How does a small protein grip a surface where acidic side chains lie beside hydrophobic patches and exposed backbone? Covering a nonpolar group is favorable, but taking water from a polar one is costly unless a new partner replaces it. The UPF0301 protein MAGMO_p10030 of Magnetococcus massalia poses this problem to a 67-residue minibinder. Every structure and every change in binding described here is a computational prediction, unconfirmed by experiment.

Target: MMGSFESLAGKLLIAVPSLLDAYFTRTVIYLCAHSEEGALGLVVNQPMEASVAEISQQLEIPWDRTGHSPVCLGGPVSPEQGFILFEQPITSAGSIEVSPGVHMGTNPEILTHLGRDGATERFLFVLGYAGWAEGQLEEELQENSWLVTDGDPRILFDVGYDKRWEEALHALGVDPSLLVESSGGRAN

Starting binder: SRFTVYEDGKRITPEELFEIAFRYYDEMSPRRRERLEDIYRDYLEGGGDPSRFMQRTFLLLMRFLLQ

Structure prediction before any mutation:
């Protein structure tokens, strides 16, 4: 069978630092879709100063939920477009279940559900996305630009933003210290 | 596969997703129309793998709607 494509939808892509690049970025991307036609992913570990409450107010959507929920930078494409990752389907809006326990939707009415008084559903709101043209992600994988692990809902919704890169590496059995040169490196 | 599309909280079938995408057919470029047709043909000829069809159709539709 010639068309056996292996989709990585629902996986986490972990940016592989080169020796020169190891000191500049630690990016984790959740892949929402991946096919012969390309891919769409969301950066999940780069919170911004803006809050979801503020965005909801701009959209004239009531936000009665307590607690701080930052808006995250999801990627460079269409930075005005919101994407929401969440744990369960919402009856009033279209969405997709990308992987077990991880849903994605773009309808602002999802915020109406998530922002209800007393709501406890965990979610991630991002602005913008990372896109790959046909064949592009496959080429980057062949060049070893990414490590791939399962899109564990714990990493997406429980782990703090600054720990997601390390937790994704630990899920692969990779020691993050082996990818990052520290001061004094010999003290390991 | 676990790639599942929901409409108003209800799971939709591959056929229903195709109908949704097809509503935009006349607004699509000739290249997008051809790709949508190829996706459907591959589904029918590839033994009807719903998850692969859903993902390909969703990605095509999402890119159209996000442009």
């Amino acid at each position: 069978m010639m068309g056996s494509f292996e989709s990585l939808a629902g996986k986490l892509l972990i940016a592989v630092p080169s020796l020169l690049d190891a000191y500049f970025t630690r990016t984790v991307i959740y892949l929402c879709a991946h096919s012969e036609e390309g891919a769409l992913g969301l950066v999940v570990n780069q919170p911004m100063e803006a809050s979801v409450a503020e965005i909801s107010q701009q959209l004239e959507i009531p936000w009665d939920r307590t607690g701080h929920s930052p808006v995250c930078l999801g990627g460079p494409v269409s930075p005005e477009q919101g994407f929401i990752l969440f744990e369960q389907p919402i009856t009033s809006a279209g969405s997709i279940e990308v992987s077990p326990g991880v849903h994605m939707g773009t309808n602002p009415e999802i915020l109406t559900h998530l922002g209800r008084d007393g709501a406890t559903e965990r979610f991630l709101f991002v602005l913008g996305y990372a896109g790959w043209a046909e064949g592009q992600l496959e080429e980057e994988l062949q060049e070893n630009s990414w490590l791939v692990t399962d899109g564990d809902p714990r990493i997406l919704f429980d782990v703090g933003y600054d720990k997601r890169w390390e937790e994704a590496l630990h899920a692969l059995g990779v020691d993050p210290s082996l990818l990052v040169e520290s001061s004094g490196g010999r003290a390991n | 596969s676990r790639f599942t599309v929901y409409e108003d909280g209800k799971r939709i079938t591959p056929e229903e997703l195709f109908e949704i995408a097809f509503r935009y057919y006349d607004e699509m470029s000739p290249r997008r129309r051809e790709r949508l047709e190829d996706i459907y043909r591959d589904y029918l000829e590839g033994g009807g793998d719903p998850s692969r069809f859903m993902q390909r159709t969703f990605l095509l539709l999402m890119r159209f709607l996000l442009q």

The binder lays a short strand against the target's Ser95 to Glu97, and its third helix across Ala33 to Ala39. Each design is compared with the parent, the best binder so far.

Q: What happens with L60V, in the third helix?

A: Predicted affinity decreases sharply, and no reliable bound arrangement emerges. The binder's Leu60 has no persistent target contact, so lost contacts cannot explain this. The parent stays.

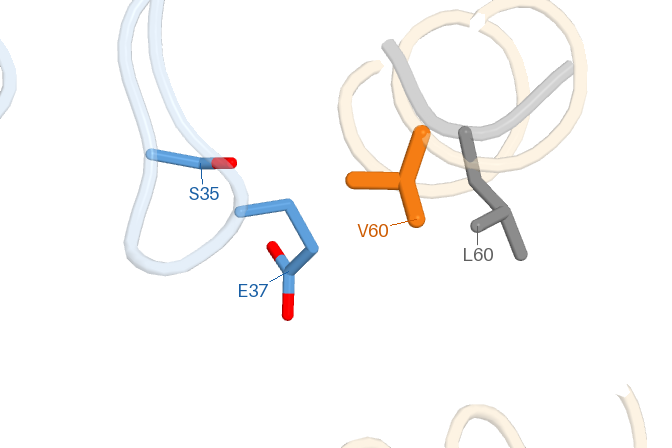
L60V overlaid on the parent's pose near the target's Ser35 and Glu37, with the old side chain gray, the new one orange and target residues blue. Only one of the repeated predictions is pictured each time, with dashes for its possible hydrogen bonds; the text follows the consensus of the predictions, so the two can differ.

Q: How does the binder respond to D8L, I39H, G46V and F58W together?

A: The modelled interface deteriorates severely, leaving the binder's placement uncertain. In the parent, Phe58 rests against the target's Ala33, Ile96 and Met104, a nonpolar patch that tryptophan might overfill. The binder's Ile39 also leans on the target's Glu37, so the blame cannot be assigned.

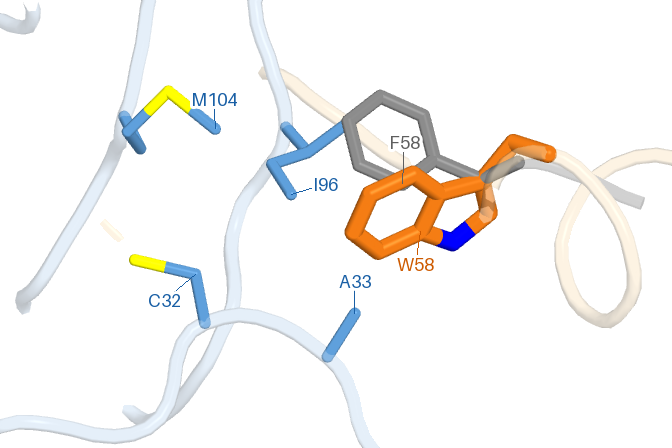
F58W on the parent's pose, beside the target's Ala33, Ile96 and Met104.

Q: What about T4K, in the binder's strand?

A: Predicted affinity increases. Threonine holds the target's Glu97 only through a backbone hydrogen bond. Lysine keeps that bond, lies along the glutamate and forms a salt bridge with it, while the binder's Gly9 gains a backbone bond to the target's Ile90. A long, positive side chain plausibly reinforces the strand pairing. This becomes the parent.

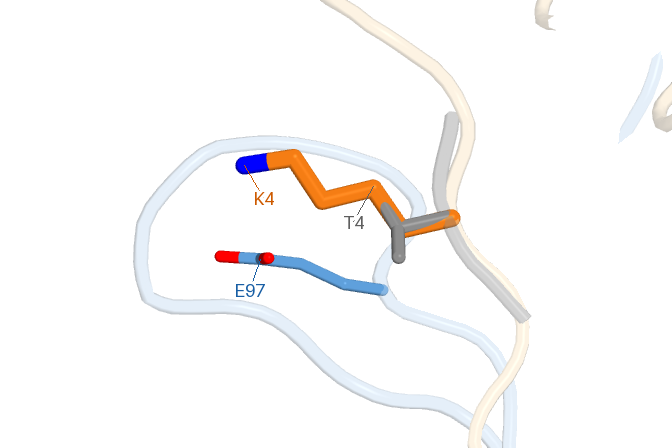
T4K beside the target's Glu97.

Q: What follows from R2Y, F3W, E45V and L59M?

A: The modelled interface deteriorates greatly, although new contacts appear. The binder's Tyr2 reaches the target's Ser99 and Pro100, Trp3 adds Val98 and a bond to the Cys32 backbone, and Met59 trades Glu37 for Leu40. Val45 stays clear of the target. However, the binder's Lys4 loses its salt bridge and Tyr6 leaves the target's Pro89. The larger side chains may unsettle the strand, and none is kept.

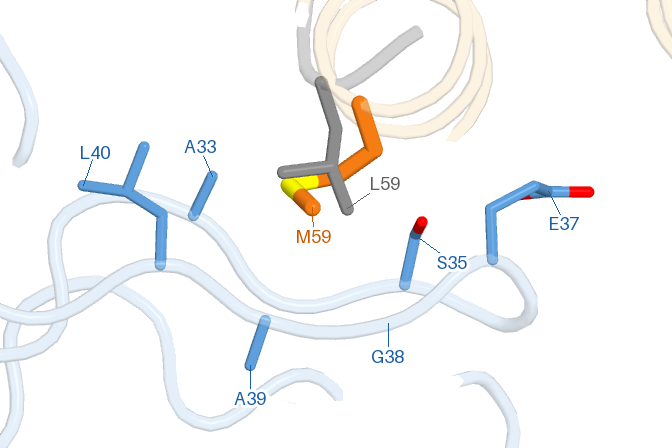
L59M among the target's Ala33, Glu37, Gly38, Ala39 and Leu40.

Q: Suppose we combine F3W, Y6R, I39S and Q55N?

A: Predicted affinity decreases steeply, with no dependable docking. The parent's Tyr6 sits against the target's Pro89 and His103, and its Gln55 hydrogen-bonds to Ser7 and the His34 backbone. Arginine lacks the ring and asparagine may fall short, but the packing of binder residues Phe3 and Ile39 is at stake too.

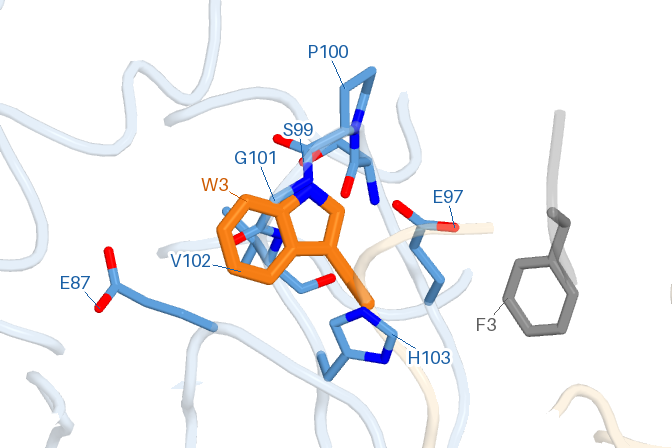
F3W superimposed on the parent's pose, near the target's Glu97, Pro100 and His103.

Q: What does R31H do in the second helix?

A: Predicted affinity is essentially unchanged. Neither side chain holds a lasting contact with the target. Elsewhere, the binder's Phe3 gains the target's Ala33, and Leu59 shifts from Glu37 toward His34 and Ser35, to no apparent benefit. The parent keeps arginine.

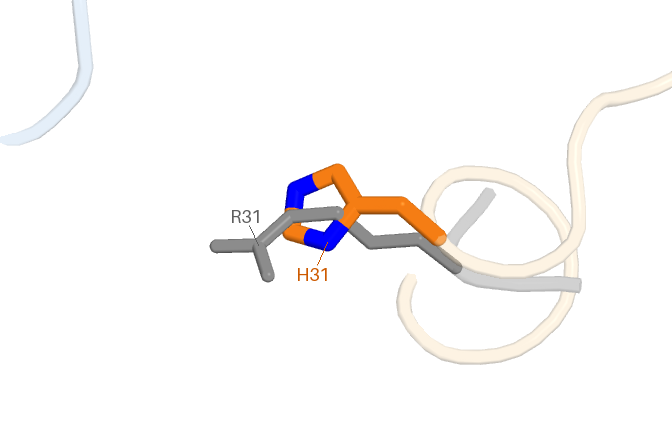
R31H, with no target residue near enough to draw.

Q: How do K4R and G46Q fare?

A: The modelled interface deteriorates drastically, and the pose is unresolved. Arginine retains the charge that pairs the binder's Lys4 with the target's Glu97, though its tip is broader. The binder's Gly46 only grazes the target's Met2, but glycine may allow a loop shape that glutamine resists. Either substitution could be responsible.

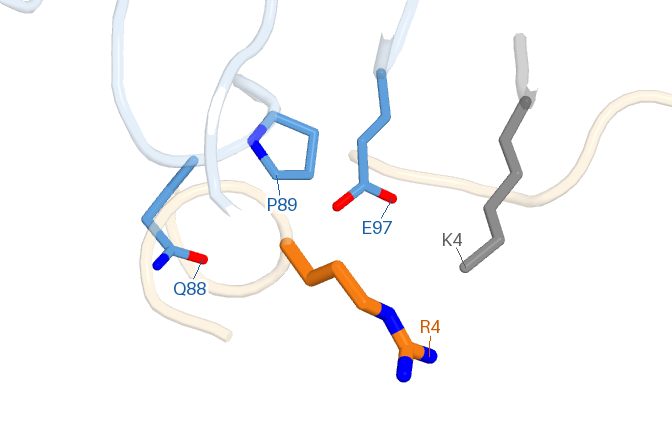
K4R placed on the parent's pose, by the target's Gln88, Pro89 and Glu97.

Q: And I39L with L59S?

A: A large decrease in predicted affinity follows, without a trustworthy complex. The parent's Leu59 covers the target's Ala33, Glu37, Gly38 and Ala39, and a small, polar serine would probably leave a gap. I39L also reshapes a side chain touching Glu37, so the effects are entangled.

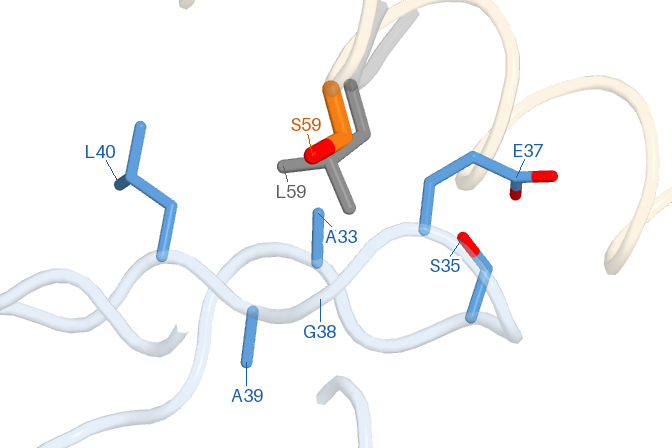
L59S on the parent's pose, facing the target's Ala33, Glu37, Gly38 and Ala39.

Q: What comes of E45A and R63F?

A: The modelled interface deteriorates badly, and the binder finds no clear seat. Its Glu45 has no regular partner on the target, whereas Arg63 hydrogen-bonds to the backbone of the target's Ala39 and Trp132. Phenylalanine cannot make those bonds, so R63F is the likelier cause.

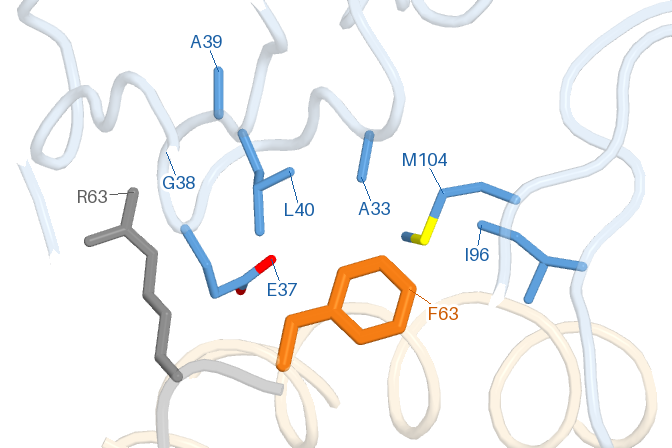
R63F overlaid on the parent's pose, near the target's Glu37, Ala39 and Leu40.

Q: What if the substitutions are Y6N and R56Y?

A: Predicted affinity decreases heavily, and the binding mode becomes doubtful. The parent's Arg56 forms salt bridges with the target's Glu36 and Glu37, which neutral tyrosine cannot reproduce. Asparagine also removes the ring that binder position 6 presents to the target's Pro89 and His103. Both losses may matter.

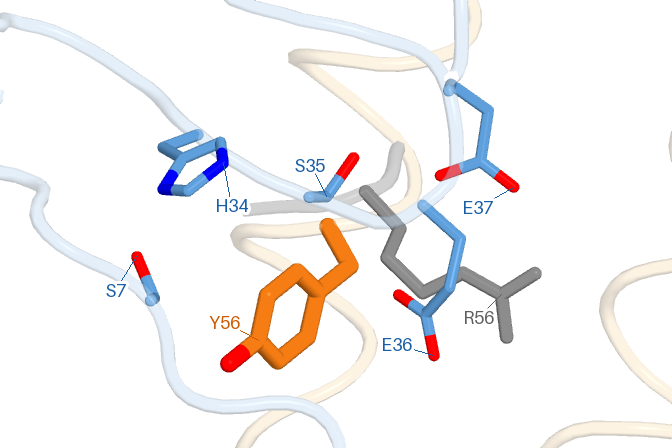
R56Y set on the parent's pose, beside the target's Ser35, Glu36 and Glu37.

Q: Where do K4Y, V5Q, D8Q and R63F take us?

A: The modelled interface deteriorates markedly, with no convincing fit. The binder gives up the charge facing the target's Glu97, the nonpolar valine against Ile96, and the arginine bonded to Ala39 and Trp132. Its Asp8 merely brushes the target. R63F again accompanies a loss, but again has company.

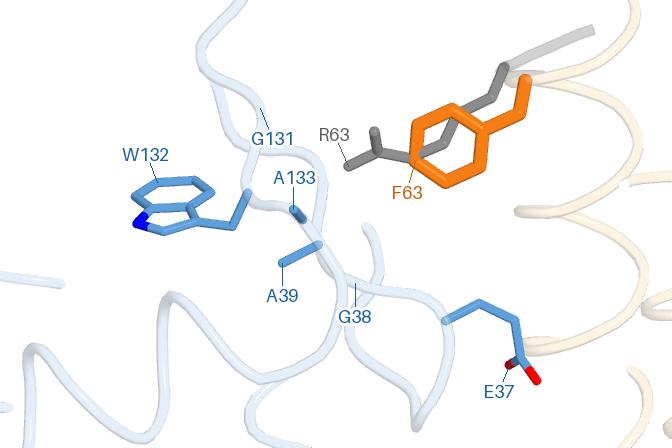
R63F on the parent's pose, near the target's Ala39, Gly131 and Trp132.

Q: What is the effect of Q55R and L59I?

A: Predicted affinity decreases greatly, and no pose is well supported. Arginine may be too long to repeat the bonds from the binder's Gln55 to the target's Ser7 and His34. Isoleucine branches closer to the backbone than leucine and may sit poorly over the target's Ala33 and Ala39.

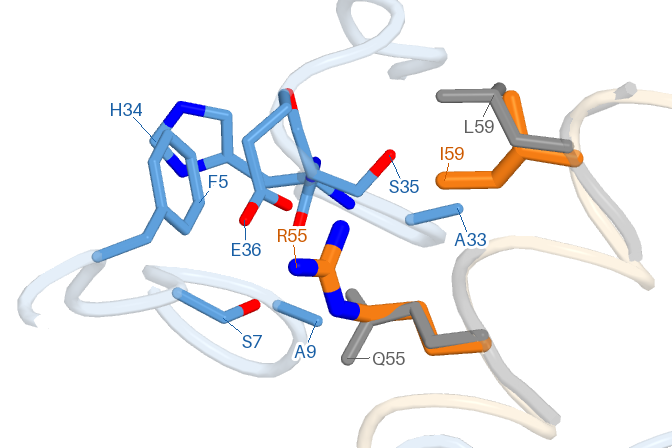
Q55R and L59I laid onto the parent's pose, near the target's Ser7, Ala33 and His34.

Q: How about E7Q with R56K?

A: The modelled interface deteriorates sharply, and its geometry is uncertain. The binder's Glu7 hardly meets the target's Gly94, so suspicion falls on position 56. Lysine keeps the charge, but arginine's broad guanidinium may be better at spanning the target's Glu36 and Glu37.

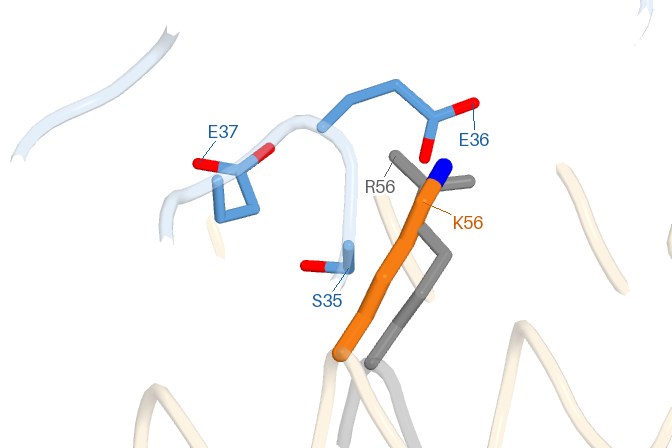
R56K beside the target's Ser35, Glu36 and Glu37.

Q: What happens when E7L accompanies L60V?

A: Predicted affinity increases. The binder's Leu7 only skims the target's Gly94, as glutamate does, and Val60 lightly touches Glu37. Binder residues Phe3 and Leu59 shift much as they do with R31H, which brings no gain, so the contacts offer little explanation. Since L60V alone is very harmful in the starting binder, its effect seems to depend on the surrounding sequence. Both substitutions enter the parent.

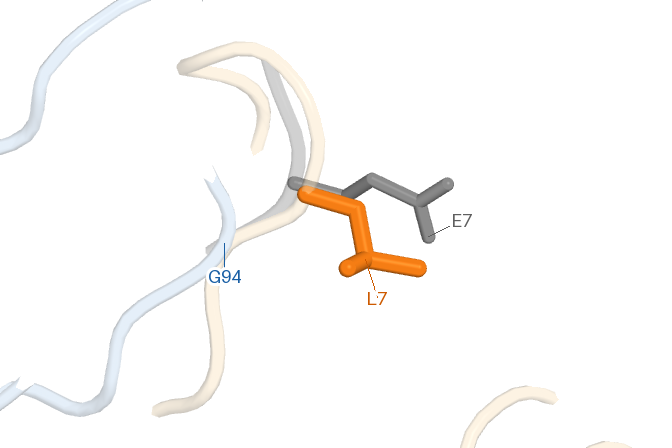
E7L next to the target's Gly94.

Q: What do R2N, R31H, L44E and G48V produce?

A: The modelled interface improves. The binder's Asn2 rests on the target's Pro100, whereas arginine only grazes Glu97. His31 now hydrogen-bonds to the target's Glu134, a bond absent when R31H comes alone. The binder's Val60 settles against Glu37, its Arg52 leaves Met2, and Glu44 and Val48 make no sustained target contact. The new contacts may help, but the credit is shared, and all four substitutions are kept.

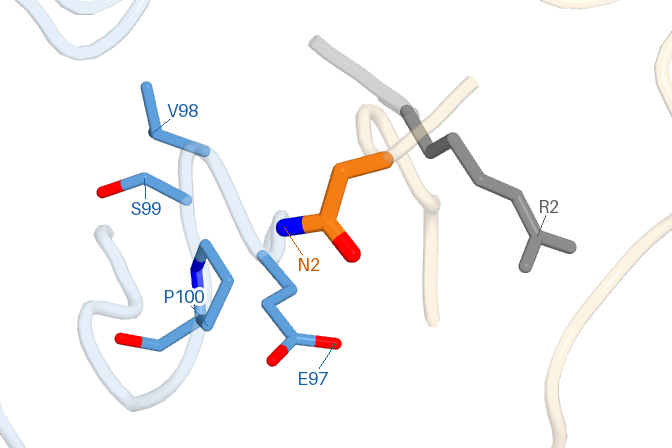
R2N near the target's Glu97, Ser99 and Pro100.

This design is the best overall, with a confidently modelled interface and far higher predicted affinity than the start.

Final binder: SNFKVYLDGKRITPEELFEIAFRYYDEMSPHRRERLEDIYRDYEEGGVDPSRFMQRTFLVLMRFLLQ

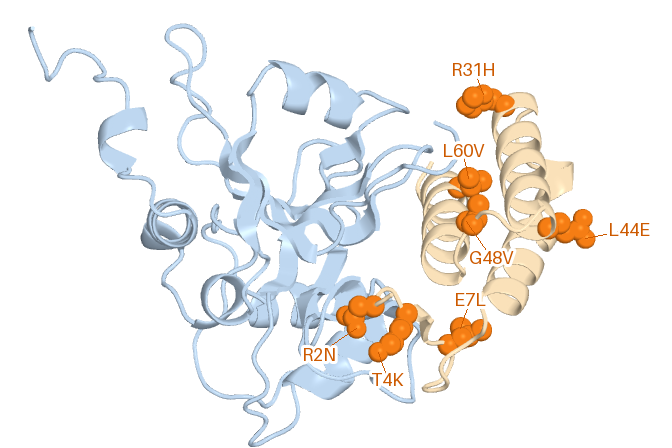
The final complex, with the target pale blue, the binder pale orange and side chains that differ from the start as orange spheres.

What, then, does this target want? The predictions favor a binder strand paired with its Ser95 to Glu97. Lysine at binder position 4 faces Glu97, the only gain traced to a single substitution. Around it, Phe3 and Val5 cover the target's Ile96, and the Tyr6 ring meets Pro89 and His103.

In the helices, the models favor binder arginines at 35, 52 and 56 against the target's Glu134, Glu36 and Glu37. They also favor hydrogen-bonding side chains, Gln55 and Arg63, where target backbone is exposed. The binder's Phe58 and Leu59 supply nonpolar cover around the target's Ala33, and Leu66 does so at Phe83 and Tyr129.

The predictions argue against removing those charges and hydrogen bonds or reshaping that packing, even with similar residues at binder positions 4, 55, 56 and 59. These warnings come from combined substitutions, so each remains tentative on its own.